# Side-chain changes in a minibinder against a DUF7673 protein

The target was a DUF7673 domain-containing protein from Pseudomonadota, possibly a single domain of the full protein.

Target sequence: MNESTRTDQVASLEKLLRIATQSDTGQARVIATVLASCYNGYRFKVDLTDLRLLDTDLLEHVINVLRLDHSPVQEVHRYFKNGGQIWEQMIKDWGLEKPRRARD

Starting design, a 71-residue minibinder: QDFFFFLLEENISEKVSAILAVAYADVEENKGDKAAAEKAVAKAVAQLKKEGVEEKEIKKYYDFFQKLINQ

Structure prediction before any mutation:
């Protein structure tokens, strides 16, 4: 029976999404990059050493989301009404759609 | 505007919110299979009862999912 495990993993997903969309900390930015990569790994990559910035409890939630998305029954954004809009807004708010590295 | 189906509701526990999110995803996946979608809702209702959610709140969620199934 997988519903209890999946429900707990989705609870972690919701908590991380709340942090990524409602906080402005360095940890929230790392969380946003993880969620963006789960949503579209082609557009977004994660530097795994950034996970070192996370408090232990937040890391455990990230691991739960990775377990959820390892054999996905649904894409991460499908758990939420307007999930695509939610993710795209988060991406814009953090500037995760990186332009070419070139400059600055 | 409402970006999150259940995330912004102040009085919903994390567990209840997750139960509803799983049900939402399962109903959407079973569009065109009303029997399967109804089964997903029944499972969510059982889980909500187990969490001690009041019957009037469960009915509100049930009615929401019935609308979703019948759209």
């Amino acid at each position: 029976m997988n519903e209890s495990t999946r429900t707990d993993q989705v609870a972690s997903l919701e908590k991380l999404l709340r942090i990524a969309t409602q906080s402005d900390t360095g940890q929230a930015r790392v969380i946003a990059t993880v969620l963006a990569s789960c949503y579209n790994g082609y557009r977004f990559k994660v530097d795994l050493t950034d996970l070192r910035l996370l408090d232990t409890d937040l890391l455990e939630h990230v691991i739960n989301v990775l377990r959820l998305d390892h054999s996905p029954v649904q894409e991460v954004h499908r758990y939420f009404k307007n999930g695509g809009q939610i993710w795209e807004q988060m991406i814009k708010d953090w500037g995760l759609e990186k332009p070419r590295r070139a400059r600055d | 505007q409402d970006f999150f189906f259940f995330l912004l509701e102040e009085n919903i526990s994390e567990k209840v919110s997750a139960i509803l999110a799983v049900a939402y995803a399962d109903v959407e996946e079973n569009k065109g299979d009303k029997a399967a979608a109804e089964k997903a809702v029944a499972k969510a209702v059982a889980q909500l009862k187990k969490e001690g959610v009041e019957e009037k709140e469960i009915k509100k969620y049930y009615d929401f999912f019935q609308k979703l199934i019948n759209q």

The site comprised a helical stretch of the target from R6 to Q22 and a region of helix and loop from V73 to I86, both mixing charged and hydrophobic side chains. All structures and outcomes below are model predictions, plausible but unverified by experiment. Each trial was compared with the best design so far, called the working design. Changes are always to the binder.

## Trial 1

With Q1->S, interaction with the target was predicted to be essentially unaffected. Neither side chain made a lasting contact from the tip of the binder's N-terminal loop, and the glutamine was kept.

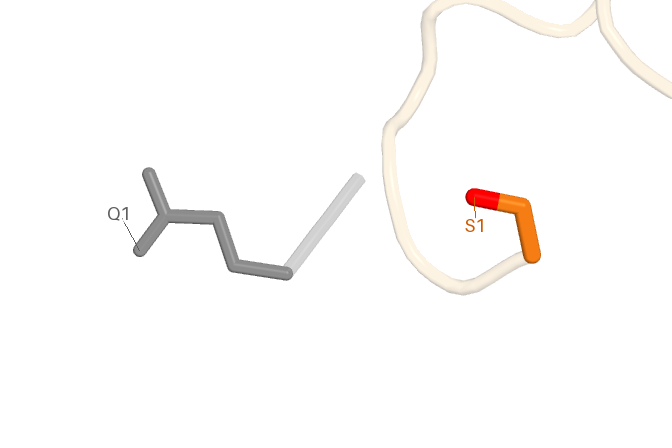
Q1->S with no target residue in range; close-ups show old side chains in gray, new ones in orange and target residues in blue. Dashes in these pictures mark polar contacts in a single prediction; only those that persist from model to model count as bonds in the text.

## Trial 2

The A21->G variant lost much of its predicted strength against the working design and was discarded. In binder helix 1, A21 had only grazed target V10, E14 and Y79, yet glycine left no reliable binding pose. Removing the methyl group may have both loosened the helix and opened a gap in the interface.

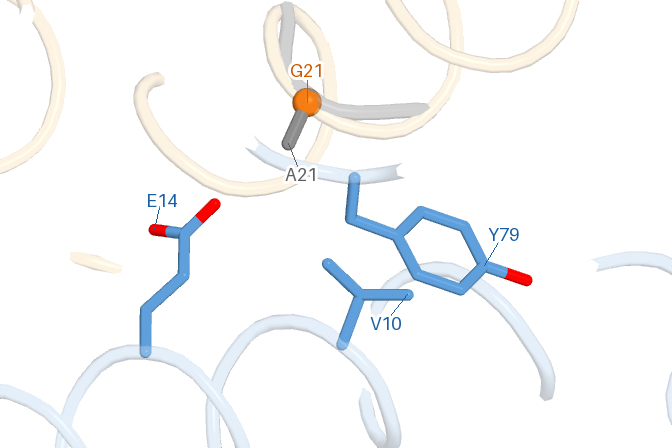
A21->G with target V10, E14 and Y79.

## Trial 3

In the F3->R/F4->V/L8->G/Y24->R variant, modelled recognition of the target was far poorer. Binder F3 had rested on target I86, F4 on L17 and I86, and Y24 on Y79, F80 and K81, while L8 brushed Q22. The replacements kept none of these contacts, and the binder shifted. Losing so much aromatic surface from a hydrophobic patch probably contributed, and the set was dropped.

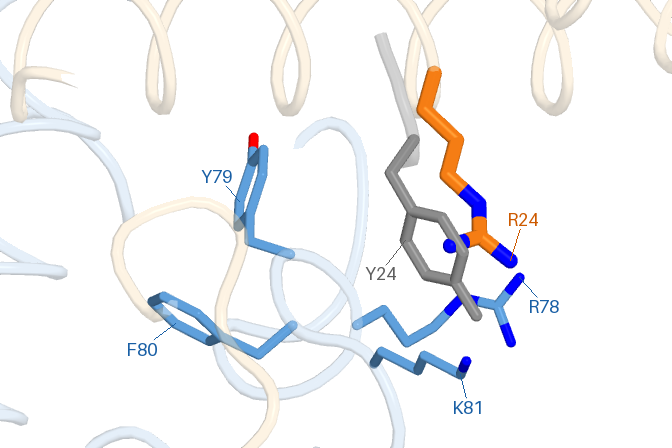
Y24->R with target R78, Y79, F80 and K81.

## Trial 4

Calculations indicated that F4->Y/F5->Y/I19->P/E29->V strongly disfavored complex formation. No dependable pose remained, so the set was rejected. Binder F4 had lain against target L17 and I86, and E29 had hydrogen-bonded to target Q74. F5 and I19 had contributed little directly, but proline lacks a backbone NH and may have disrupted helix 1.

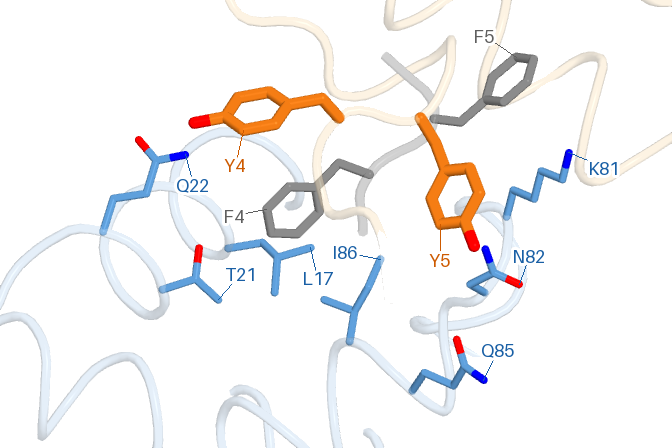
F4->Y/F5->Y overlaid on the earlier pose, with target L17, T21, K81 and I86.

## Trial 5

For F4->S/V22->E/K43->R/Q47->K, the predicted effect on binding was highly unfavorable. The variant could not be placed with confidence and was set aside. The helix 2 changes, at 43 and 47, lay near target E3, whose charge should suit them. More suspect were the polar replacements for binder F4 and V22, which had covered target L17 and I86, and V10, respectively.

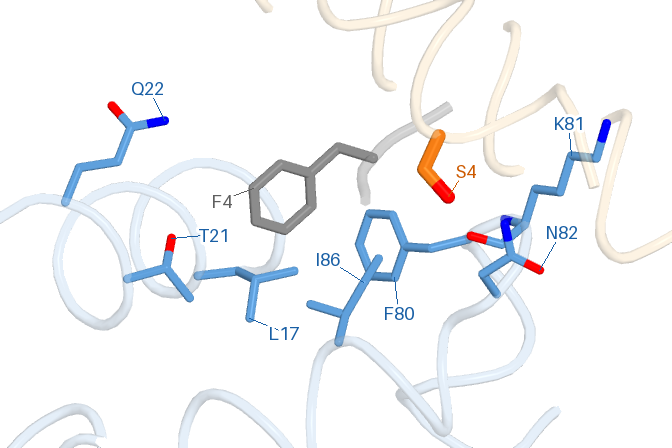
F4->S overlaid on the earlier pose, with target L17, F80 and I86.

## Trial 6

Under L68->E, the computed interaction was about the same. The leucine in helix 3 had made no persistent contact, whereas glutamate formed a salt bridge with target K81. The bridge from binder K15 to target D8 disappeared, perhaps offsetting that gain, and the change was not adopted here.

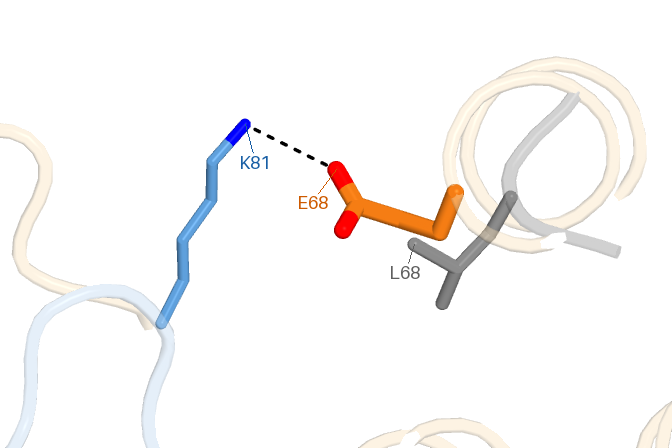
L68->E with target K81.

## Trial 7

The interaction modelled for L8->I/E14->N/K15->T/E29->D was much weaker than that of the working design, which was kept. No credible pose emerged. Binder E14 and K15 had formed salt bridges with target K15 and D8, which neutral side chains could not maintain, and aspartate shortened the reach of position 29 toward target Q74. Any of these changes may have mattered.

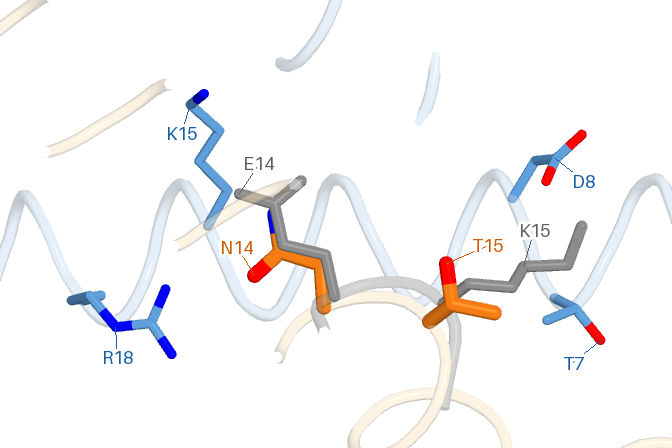
E14->N/K15->T overlaid on the earlier pose, with target T7, D8, K15 and R18.

## Trial 8

With Y24->L, predicted recognition was far poorer. The tyrosine had spread from helix 1 across target Y79, F80 and K81, and leucine gave no reliable pose. Hydrophobicity alone therefore seemed insufficient, and the broad, flat ring was retained.

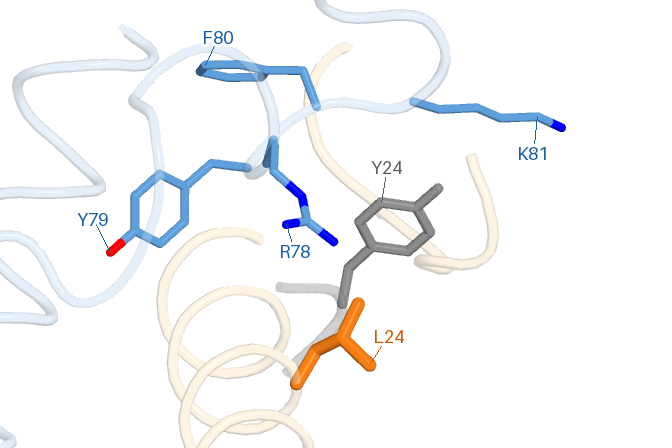
Y24->L with target R78, Y79, F80 and K81.

## Trial 9

By calculation, F4->Y/L8->Q/A21->L/E29->Y strongly disfavored the complex and was not kept. Binder Y4 still met target I86 but exchanged L17 for F80, and Q8 made only glancing contacts. Binder L21 settled against target V10, E14 and F80, while Y29 lost the hydrogen bond to target Q74. This mixture of gains and losses did not explain so large a decline.

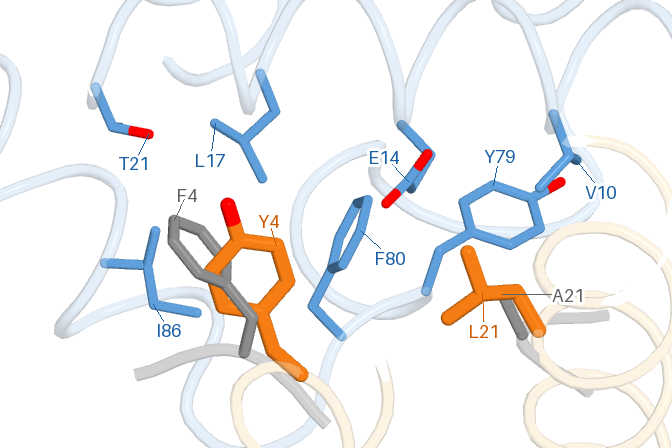
F4->Y/A21->L with target V10, E14, L17, F80 and I86.

## Trial 10

S17->N had an unfavorable effect on predicted binding and was rejected. The serine in helix 1 had hydrogen-bonded to target E14, which asparagine only brushed. The amide apparently could not engage the carboxylate well from this position.

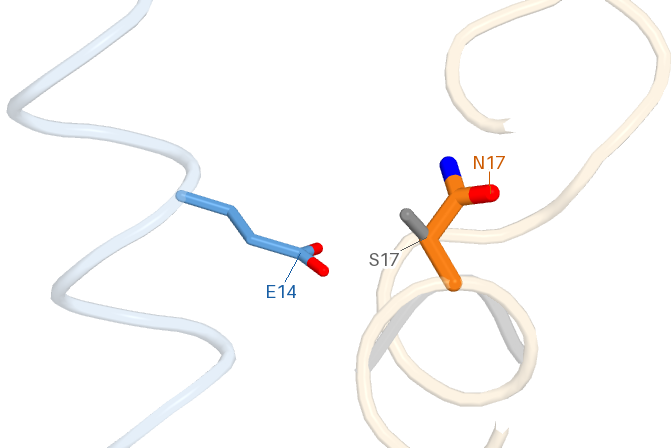
S17->N with target E14.

## Trial 11

Under F4->S/E14->K/A18->N/I19->S, interaction was predicted to be heavily disfavored. The model found no convincing pose, and the set was dropped. Besides removing the ring of binder F4, it reversed the charge facing target K15. It also put a larger, polar group at binder position 18, where alanine had nestled against target T7, V10 and A11. These costs could not be separated.

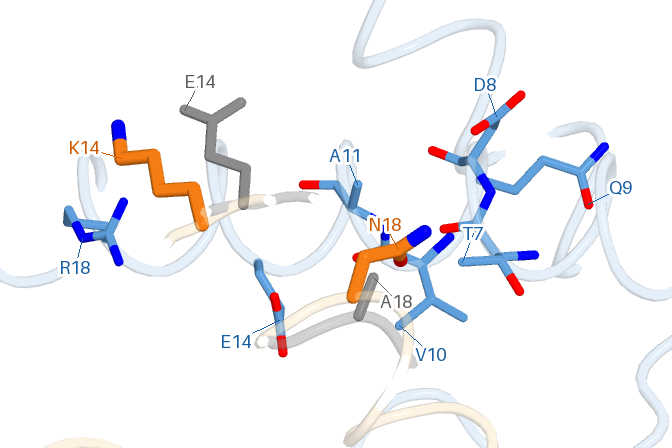
A18->N/E14->K overlaid on the earlier pose, with target T7, V10, A11 and E14.

## Trial 12

The Q1->S/D2->N/E29->A/L68->E variant gained predicted strength and became the working design. Binder S1 remained free, N2 lightly touched target K81 and I86, and E68 again paired with K81. Binder A29 lay against target Q74 without the glutamate's hydrogen bond, but binder A25 gained a backbone hydrogen bond to that residue, suggesting a closer approach by helix 1. Since Q1->S and L68->E had each been neutral alone, the gain probably involved the other changes or the combination.

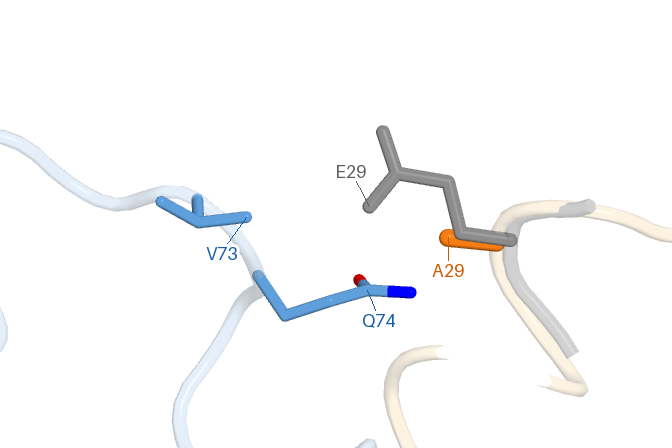
E29->A with target V73 and Q74.

## Trial 13

In the N2->E/A18->V/V22->R/A29->V variant, computed recognition was far poorer. No trustworthy pose survived, and the changes were abandoned. Binder A18 and A29 had sat directly against the target, where branched valines may not have fitted. Arginine also brought charge to the spot where binder V22 had met target V10, close to target R6.

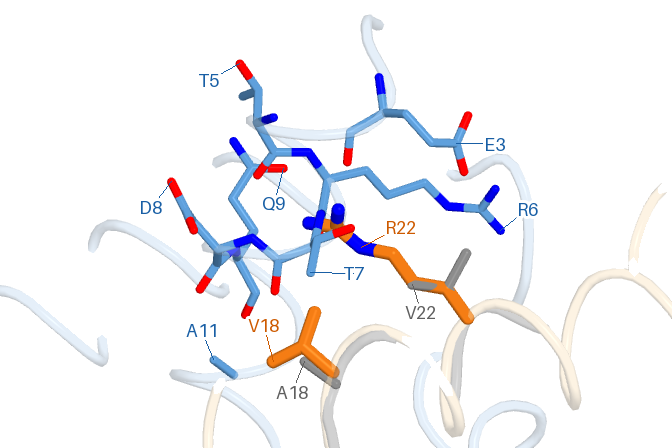
A18->V/V22->R overlaid on the earlier pose, with target R6, T7 and A11.

## Trial 14

The calculations showed E14->Q/A25->K/E28->Q/F64->M to be strongly detrimental to complex formation. The pose became uncertain, and the set was discarded. Binder E14 and E28 had made only faint contacts, while F64 had leaned on target K81. Binder A25 had fitted against target Q74 and Y79, so crowding by lysine was a plausible, though untested, explanation.

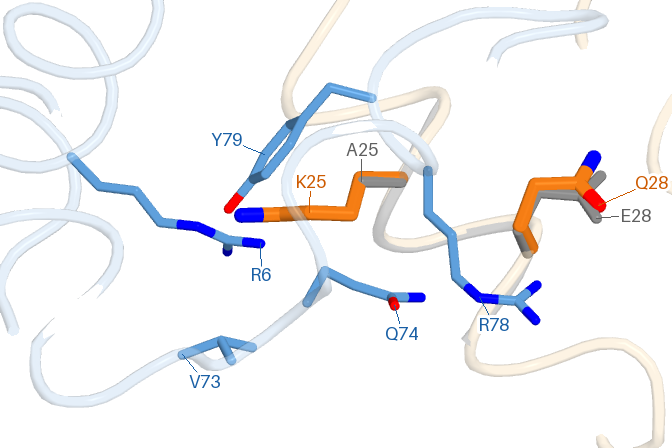
A25->K/E28->Q overlaid on the earlier pose, with target R6, Q74, R78 and Y79.

## Trial 15

V22->K was highly unfavorable for predicted binding and was rejected. The valine had supplied a compact nonpolar contact with target V10, and lysine left no reliable pose. Repulsion from target R6 was possible, but the earlier sets containing glutamate or arginine here had also fared badly, consistent with a preference for an uncharged side chain.

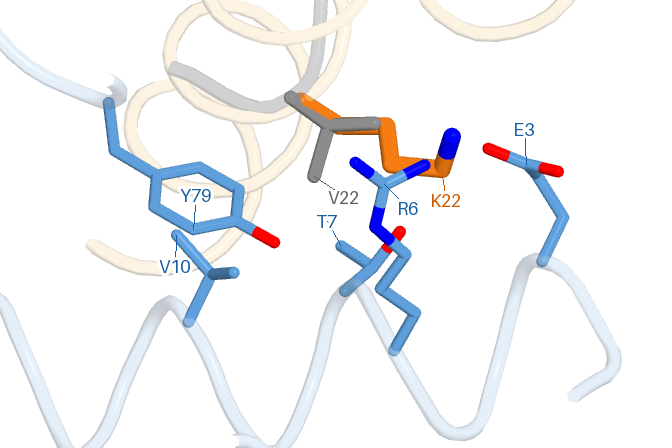
V22->K overlaid on the earlier pose, with target R6, T7 and V10.

## Trial 16

With L8->V, the modelled interaction was little affected, and leucine was retained. Binder L8, by then resting on target E14, lost that contact on becoming valine, while neighboring L7 picked up target R18. The loop seemed able to trade one contact for another.

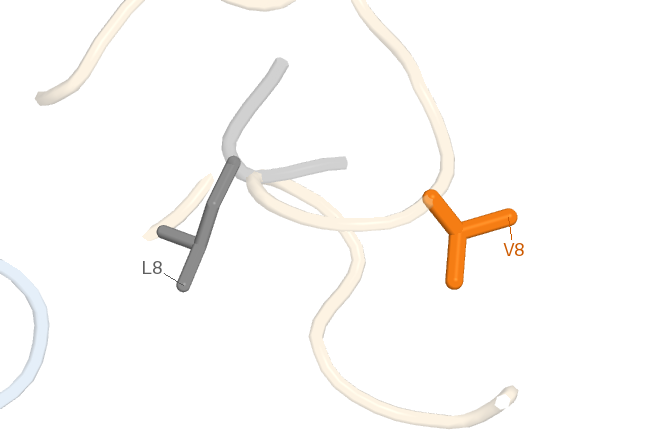
L8->V with no target residue in range.

## Trial 17

The L7->P/S17->R/A21->L/Q47->K variant gained predicted strength over the working design and replaced it. Binder R17 exchanged the serine's hydrogen bond for a salt bridge and packing with target E14, despite the like charge of nearby target R18. Binder L21 filled the space against target V10, E14 and F80, and K47 paired with target E3. P7, like the leucine just before the change, made no lasting contact, and binder A18 lost its backbone hydrogen bond to target E14.

No single change could be credited. L21 had made the same contacts in trial 9, suggesting that the accompanying changes mattered to the outcome.

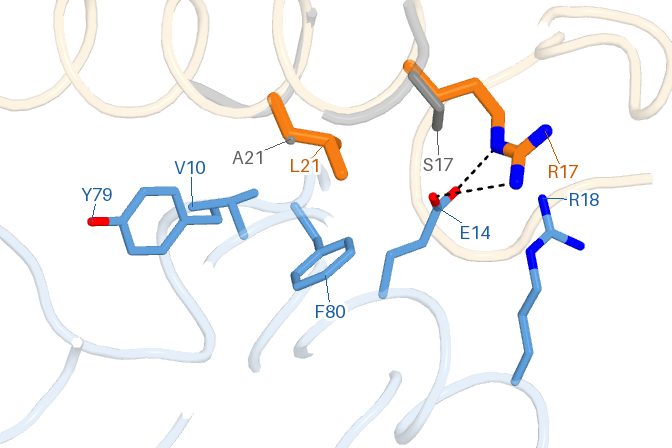
A21->L/S17->R with target V10, E14, R18, Y79 and F80.

## Trial 18

In the E9->P variant, predicted recognition was better, and the change was carried forward. Neither residue held a contact with the target, so the effect was presumably indirect, with proline restricting the loop to a useful shape. Binder F6 gained a backbone hydrogen bond to target N82 and Y24 regained packing on target Y79, although F64 left target K81.

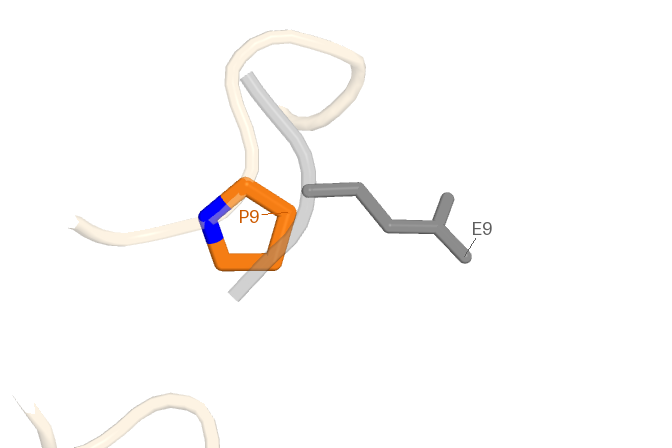
E9->P with no target residue in range.

## Trial 19

Calculations indicated that E28->Y disfavored complex formation, and it was not adopted. The glutamate in helix 1 had only skimmed target Q74 and R78, whereas tyrosine lay against R78 and hydrogen-bonded to it. However, binder F4 lost its backbone pairing with target K81, and F5 its contacts with target K81 and N82. The local gain apparently did not repay this loosening of the loop.

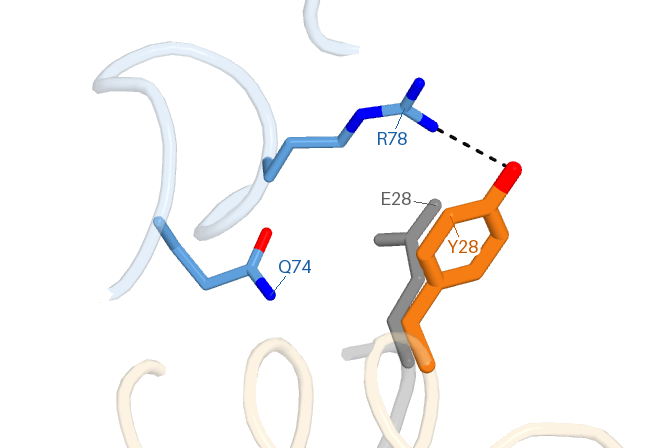
E28->Y with target Q74 and R78.

## What the predictions favor at this target

The best design came from trial 18 and combined Q1->S/D2->N/L7->P/E9->P/S17->R/A21->L/E29->A/Q47->K/L68->E. Its interface was confidently modelled, and it was predicted to bind far better than the starting design.

Final design: SNFFFFPLPENISEKVRAILLVAYADVEANKGDKAAAEKAVAKAVAKLKKEGVEEKEIKKYYDFFQKEINQ

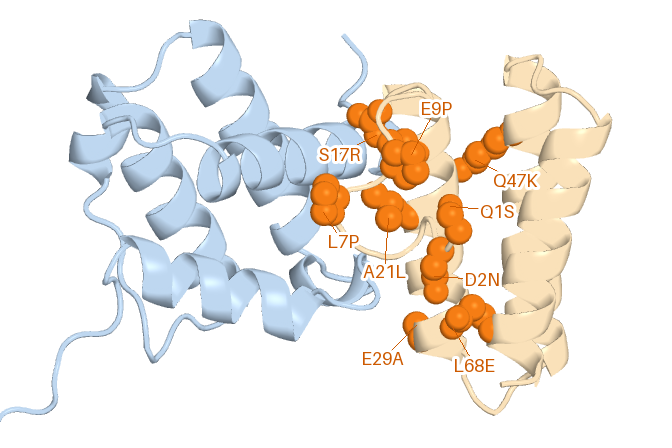
The final complex, with the target in pale blue, the binder in pale orange and side chains differing from the start as orange spheres.

The predictions favored a closely fitting helix 1: small residues at binder 18 and 25, nonpolar leucine and valine at 21 and 22 over target V10, and an aromatic ring at 24 across target Y79, F80 and K81. Around this core, binder R17, E10, D26 and E68 complemented the charges of target E14, R18, R6 and K81, respectively, though no bridge was shown to help alone.

The N-terminal loop carried the rest of the interface. Binder F6 covered target L17, R18, F80 and I86, F5 lay on target K81 and N82, and backbone hydrogen bonds ran from binder F4, F6 and L8 to target K81, N82 and R18. Proline at 9 appeared to support this arrangement.

The predictions argued most clearly against glycine at binder 21, lysine at 22, leucine at 24, asparagine at 17 and tyrosine at 28. Enlarging 18 or 25 and placing proline within helix 1 also fared badly, but only alongside other changes. A new contact did not by itself mean stronger predicted binding, particularly when backbone pairing was lost elsewhere.